The target is a Tll0287-like domain-containing protein from Campylobacterota.

Target sequence: MNIGRLTFIGLMTSVMLFASQSGQNAMGPKPKKGDGEISQVVKTGQNATKLLLKTLGGNMKKHMKSGGPADALNFCALNAAKLTAKVDEKLGKNVSVKRITLKPRNPANEAEKDERKVLEALQTLHETGVRLPRHLIQETDGGYKFYKPLKIAKKVCLKCHGTNIDPKLEKTIAKFYPTDKATGYKMGDLRGAIVVTIKK

Starting binder sequence: MSELEELKELFREYAEKNGLKVEEVLKKLEELHEYIGEKAFDLFSKVLKKMIKSPEFSAEYLYEMFRRFKKKYKK

Backbone model:
């Protein structure tokens, strides 16, 4: 069965598909509640991810429409960190969110040591053809980290991240990001992740 | 303890808690190790250790990992 076929009725379980609890190949045929703490981590991570992507994506879309890729790039170079900080403020003192990557355009998005290990595992899954999880949770000393993988999902992303970038746009990228590593992507590639840090 | 033995112990616990046939899983780990070699198996182990704690991890996900790593890294 393609793992996605367990969408057979849309039951997602990290936990309890063994079910037929009579010891068969699926854990319990019934849907199972996740760990109450883990379910809350997922909800918090999903909410923070949605807020960040809406905030950054909405502004990106606006600038792409009004002035094309160069205008969008200029906007992000000047404003993405400030917008991310505003999202952090809205999430409260115990929750923070950022974009991370193995191939940063902005050096500030370079993954921390332990985050890099998670991204490398995700990259390996992608390269082997195993489907990426919708999210991944890492327990930490002070709480949790929630990771949402980000793939190159739209062709418009390739205008700035692809293999054949307009030379004028390349000059703009080099101007703002002289150490840029975020090119050479194709559709479906793993770009990075949203990481949400949740303190207990 | 070798990477193979460490991973077998991890999966013994997982399989028992989740009602899987422990011996079948351990046999597949041994077969994978032999098939793809030590270097690729170390990579599989690193990935699996990150995935086994994910809410989406399941026996079906594990068997997909077996199949894909075997295809990708055949010796």
């Amino acid at each position: 069965m393609n793992i996605g076929r367990l969408t057979f009725i849309g039951l997602m379980t990290s936990v309890m598909l063994f079910a037929s609890q009579s010891g068969q190949n699926a854990m319990g045929p019934k849907p199972k509640k996740g760990d109450g703490e883990i379910s809350q981590v997922v909800k918090t991570g999903q909410n923070a991810t949605k807020l960040l992507l809406k905030t950054l994506g909405g502004n990106m879309k606006k600038h792409m429409k009004s002035g094309g890729p160069a205008d969008a790039l200029n906007f992000c170079a000047l404003n993405a960190a400030k917008l991310t900080a505003k999202v952090d403020e809205k999430l409260g003192k115990n929750v923070s969110v950022k974009r991370i990557t193995l191939k940063p355009r902005n050096p500030a998005n370079e993954a921390e040591k332990d985050e890099r290990k998670v991204l490398e595992a995700l990259q390996t899954l992608h390269e082997t053809g195993v489907r990426l999880p919708r999210h991944l949770i890492q327990e930490t000393d002070g709480g949790y980290k929630f990771y949402k993988p980000l793939k190159i999902a739209k062709k418009v992303c390739l205008k700035c991240h692809g293999t054949n970038i307009d030379p004028k746009l390349e000059k703009t990228i080099a101007k703002f990001y002289p150490t840029d590593k975020a090119t050479g992507y194709k559709m479906g590639d793993l770009r990075g992740a949203i990481v949400v840090t949740i303190k207990k | 303890m070798s990477e193979l033995e460490e991973l077998k112990e991890l999966f013994r616990e997982y399989a028992e808690k989740n009602g899987l046939k422990v011996e079948e899983v351990l046999k597949k780990l041994e077969e994978l190790h032999e098939y793809i070699g030590e270097k690729a198996f170390d990579l599989f182990s690193k990935v699996l250790k990150k995935m086994i704690k994910s809410p989406e991890f399941s026996a079906e996900y594990l068997y997909e990992m077996f199949r894909r790593f075997k295809k990708k890294y055949k010796k």

Every structure and every effect on binding described here is a computed prediction, not a measurement.

I'm tempted to drop the binder mutation F69N from the panel. Would that mean missing a better predicted binder?

Result: No, drop it; predicted binding falls sharply. In the starting design, F69 on helix 4 rests against target T124 and T128, whereas the variant cannot be placed reliably. A small, polar asparagine probably cannot cover the threonine methyl groups as the ring does.

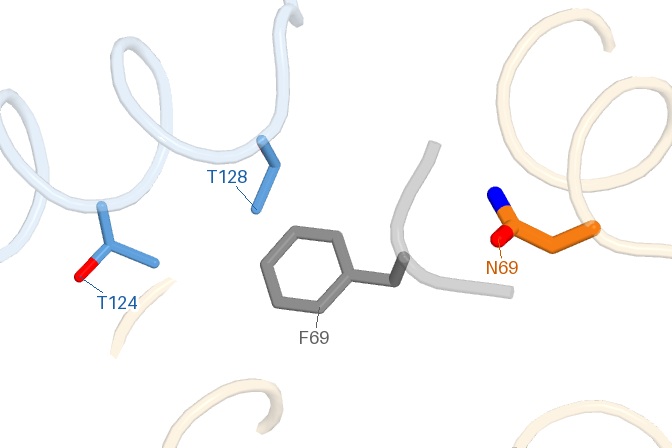
F69N laid onto the earlier pose beside target T124 and T128, with the old side chain gray, the new one orange and target residues blue. The close-ups each come from a single predicted structure, whose polar contacts are dashed; a bond that most other predictions lack is treated as absent in the text.

Might the variant with E56L and F57Y be expected to bind the target more poorly?

Result: Yes, poorer binding is expected. The binder's loop residue E56 touches target P133 and holds R134 through a salt bridge and a backbone hydrogen bond. Leucine's side chain can form neither, and it meets target V118 and L136 in a different pose. Binder position 57 makes no steady contact either way, though its share of the loss is unknown.

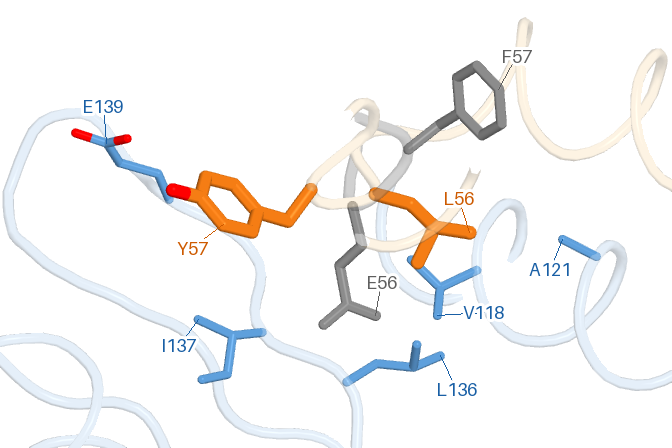
E56L and F57Y, with the old binder laid onto the new pose, near target V118, L136 and I137.

Can I order N18D with Y61K without worrying about losing predicted binding?

Result: No, modelled binding drops steeply. Y61 on binder helix 4 lies against target V130 and R131 and hydrogen-bonds to the R131 backbone, while N18 on helix 1 has no stable contact. The variant has no dependable placement. Lysine may be unwelcome beside the positive R131, but either mutation could be responsible.

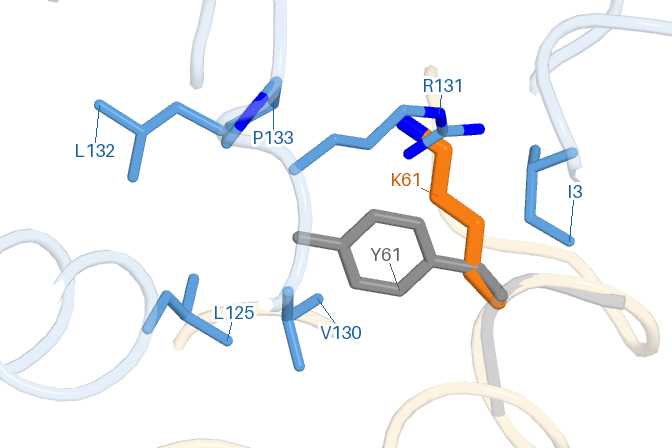
Y61K laid onto the earlier pose, near target V130, R131 and P133.

I would appreciate your view: are N18D and Y73L together predicted to make the binder stick better?

Result: No, they make predicted binding much worse. Y73 on binder helix 4 only grazes target T128, so the contacts hardly explain why no clear binding mode remains. N18D is shared with the previous trial, which makes it suspect without isolating it.

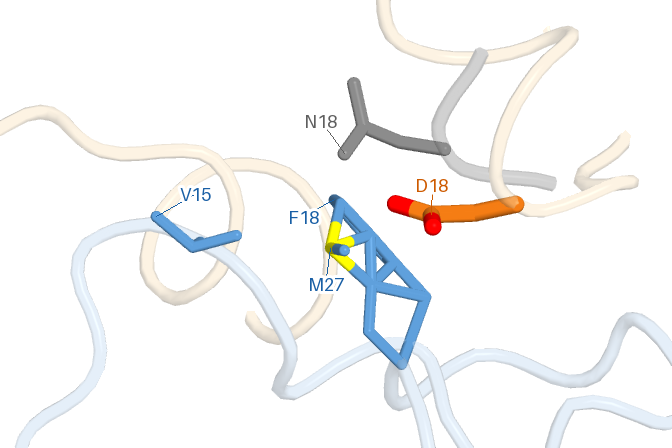
N18D laid onto the earlier pose, with target V15, F18 and M27.

After Y61M, is the binder predicted to bind more or less avidly?

Result: Apparently neither; predicted binding looks unchanged. Methionine gives up the hydrogen bond to target R131 and settles against L125 and P133. As the binder shifts, its E56 leaves target P133 and R134, but its M51 and S54 reach target L136 and its K50 backbone bonds to target Q138. These exchanges may cancel out, and the starting design remains the running best.

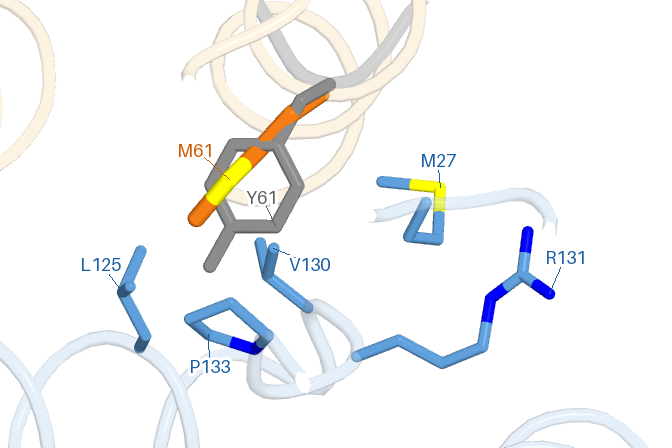
Y61M, with the old binder laid onto the new pose, near target L125, V130, R131 and P133.

I'm tempted to drop the variant with P55A and E64V. Would I miss a better predicted binder?

Result: No, drop it; computed binding declines greatly. The binder's loop residue P55 sits against target H135 and I137, and E64 on helix 4 touches target V130. The variant finds no convincing position. Losing proline's rigidity could loosen the loop, and valine is a poorer helix former than glutamate, but the two effects cannot be separated.

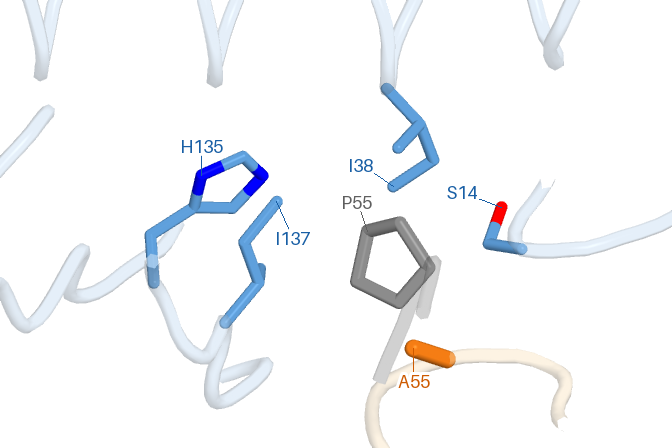
P55A laid onto the earlier pose, near target I38, H135 and I137.

Might P55L be expected to bind the target more poorly?

Result: Yes, far poorer binding is expected. This mutation alone leaves the binder without a reliable placement. Leucine is also nonpolar, so the fit against target H135 and I137 probably depends on proline's compact ring or its restraint of the backbone.

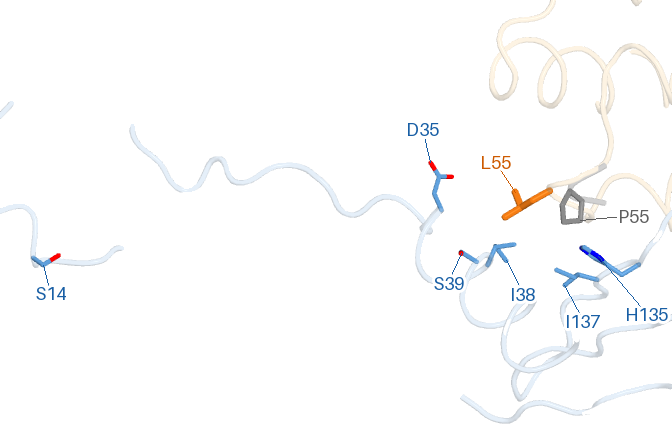
P55L with target I38, H135 and I137.

Can I order L43Q and expect to keep binding?

Result: No, predicted binding drops. L43 on binder helix 3 leans on target T124, whereas glutamine only brushes it in a shifted pose. A polar amide seems a poorer partner for the threonine's methyl group.

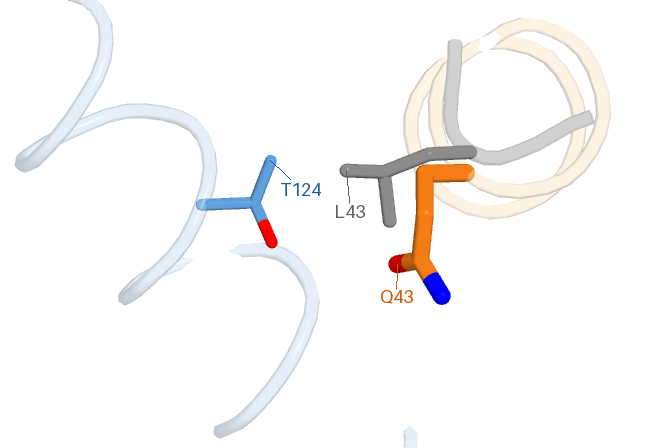
L43Q beside target T124.

In your view, does R68V make the modelled binder stick better?

Result: Yes, it improves predicted binding and becomes the running best. On binder helix 4, valine covers the same target residues as arginine, T128, G129 and V130, and a short nonpolar side chain may suit this uncharged patch better. The binder also shifts: its K50 backbone bonds to target Q138, its S54 bonds to the target I137 backbone, and its M51 reaches target L136. In exchange, binder L43 leaves target T124, and binder E56 loses its contact with target P133 and its bond to the R134 backbone.

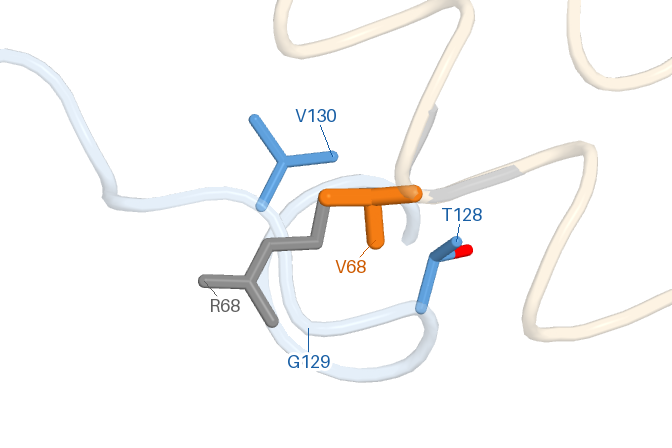
R68V, with the old binder laid onto the new pose, against target T128, G129 and V130.

After adding K50V and Y63N to the running best, is binding predicted to be more or less avid?

Result: More avid, the prediction suggests, and both mutations are carried forward. K50 on binder helix 3 lies against target K117 and A121. Valine keeps both and adds V118, although the backbone bond to target Q138 is absent from this shifted pose. Removing a positive charge beside K117 and adding nonpolar contact plausibly help. Position 63 on binder helix 4 has no steady contact before or after, but a contribution cannot be excluded.

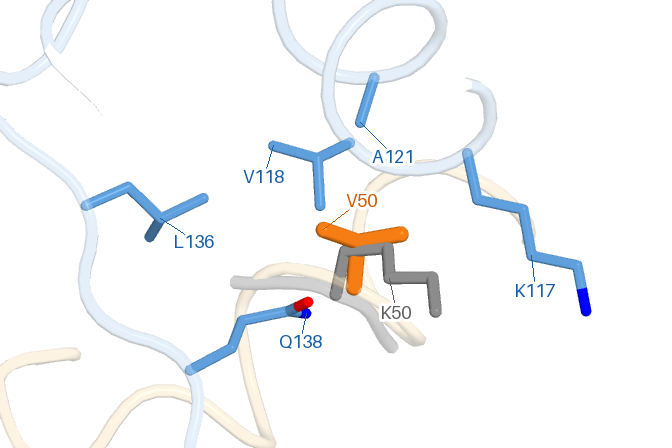
K50V among target K117, V118, A121 and Q138.

I'm tempted to drop V50W with P55I. Would that mean missing a better predicted binder?

Result: No, drop it; predicted binding is far below the running best. Tryptophan reaches the same target residues as valine, while isoleucine trades proline's contacts with target I38 and I137 for L136. Despite gains elsewhere, binder V47 leaves target A121 and binder S54 loses its bond to target I137. The result echoes P55L, though tryptophan's bulk may also hurt.

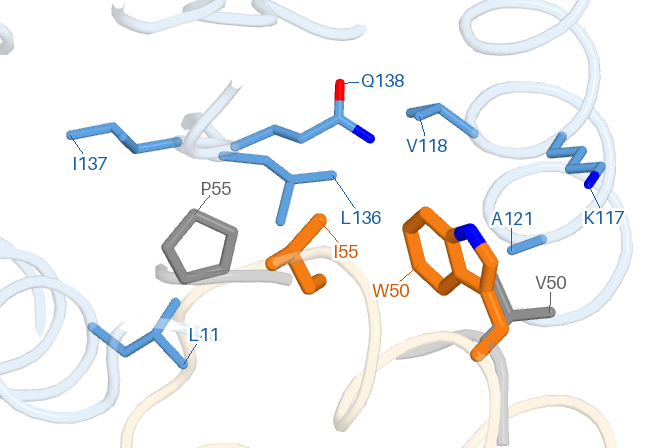
V50W and P55I, with the old binder laid onto the new pose, near target V118, A121, L136 and I137.

Might V50F with S54F be expected to bind more poorly?

Result: Yes, poorer binding is expected. Binder F50 exchanges target K117 for L136. In the binder's loop, F54 spreads over target L136, I137 and Q138 but cannot make serine's hydrogen bond to the I137 backbone, which binder E56 takes up. Binder V47 and M65 lose target A121 and L125, respectively, so the two rings may be pushing the helices out of place.

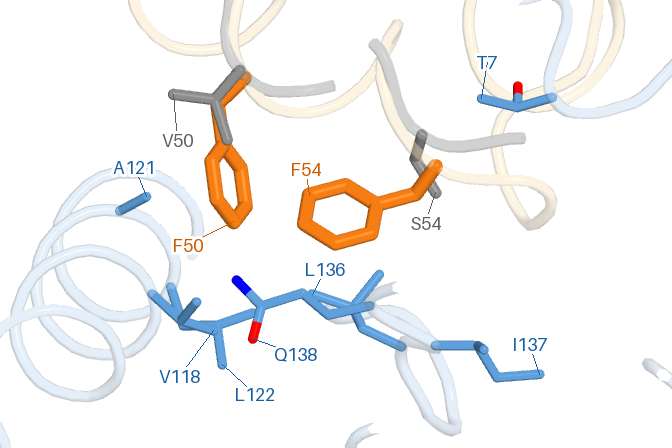
V50F and S54F, with the old binder laid onto the new pose, near target V118, L136, I137 and Q138.

Can I order F11V with S54N without worrying about a predicted loss?

Result: Yes, binding is predicted to improve, and this variant becomes the running best. Binder N54 keeps the hydrogen bond to the target I137 backbone and adds contact with L136, which binder M51 releases. Asparagine seems well suited to this strand, offering a polar group with a little more reach than serine. Position 11 on binder helix 1 makes no lasting contact, but it could act indirectly.

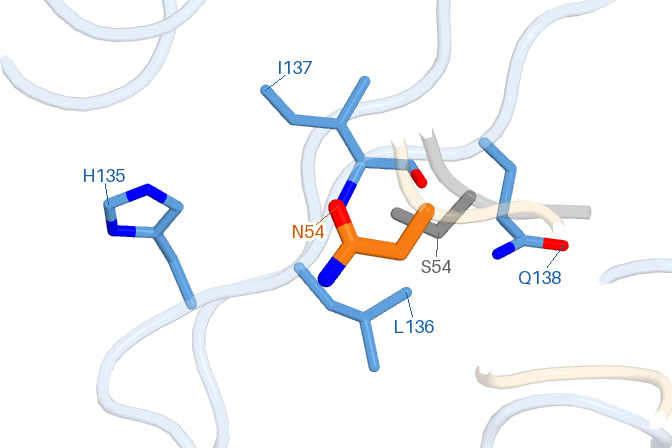
S54N beside target H135, L136, I137 and Q138.

I would welcome your view on S58T with Y61L: is the binder predicted to stick better?

Result: No, predicted binding stays roughly where it is, and neither mutation is kept. Binder Y61 contacts target V130 and P133 and bonds to the R131 backbone, whereas leucine only skims V130 and R131. Binder loop position 58 has no steady partner in either form. New contacts, including binder M51 with target P133 and L136, may compensate.

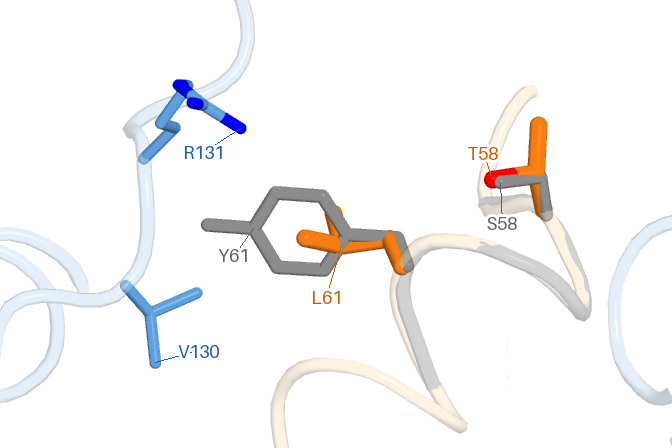
Y61L and S58T, with the old binder laid onto the new pose, near target V130 and R131.

After S58P and M65R, does the modelled binder bind more or less avidly?

Result: Much less avidly, by prediction. M65 on binder helix 4 rests on target L125. Arginine loses that contact and only grazes target V130 and R131 in a different pose, while binder P58 brushes target H135 and L136. A charge probably suits the L125 patch poorly, although proline may also distort the loop.

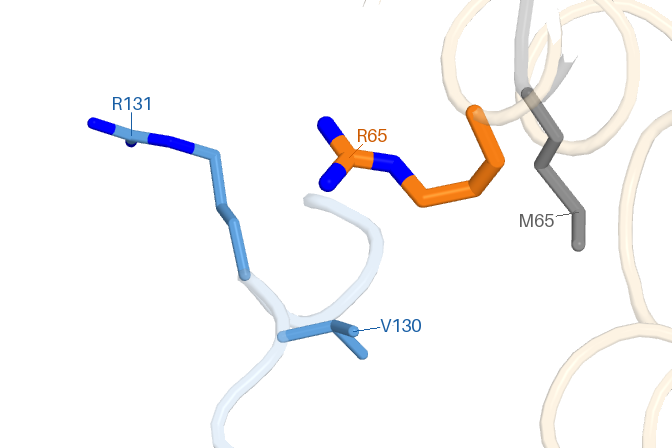
M65R, with the old binder laid onto the new pose, near target V130 and R131.

I'm tempted to drop V68I. Would I miss a better predicted binder?

Result: No, it is predicted to bind about the same, so the running best keeps valine. Both side chains cover target T128, G129 and V130, and the extra carbon appears to add little.

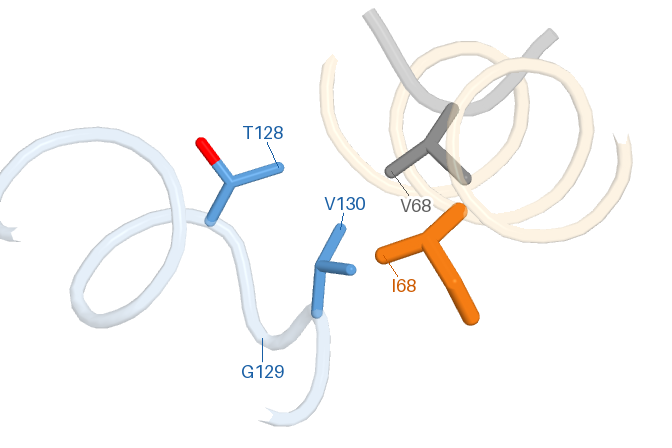
V68I against target T128, G129 and V130.

The best design overall carries F11V, K50V, S54N, Y63N and R68V. Its interface is confidently modelled, and it is predicted to bind far better than the start.

Final binder sequence: MSELEELKELVREYAEKNGLKVEEVLKKLEELHEYIGEKAFDLFSKVLKVMIKNPEFSAEYLNEMFRVFKKKYKK

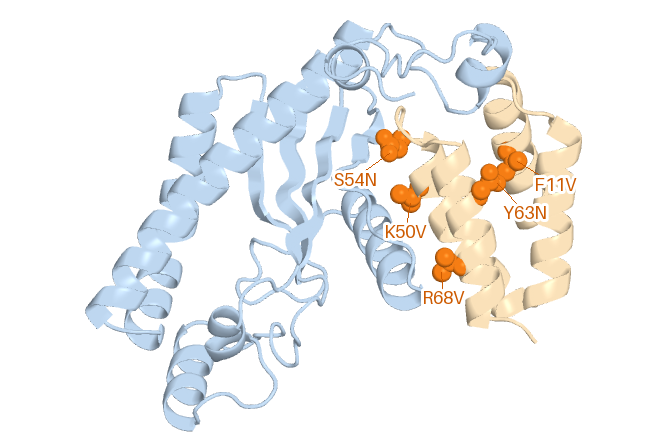
The final complex, with the target pale blue, the binder pale orange and side chains that differ from the start as orange spheres.

Against this target, the predictions favor modestly sized nonpolar side chains along the helix from K117 to T128 and the loop after it. Binder V47, V50, M51 and M65 cover the area around target A121 and L125, while binder F69 and a valine or isoleucine at 68 cover target T128 and V130. In the binder's loop, they favor proline at 55 and a small hydrogen-bonding residue at 54, asparagine in the best design, facing the target I137 backbone. Binder position 61 is more forgiving, with methionine or leucine variants faring about as well as tyrosine.

The predictions argue against replacing binder P55 or putting polar amides at 43 and 69. With less certainty, because these mutations come in pairs, they also disfavor large rings at 50 and 54, positive charges at 61 and 65, leucine at 56 and aspartate at 18.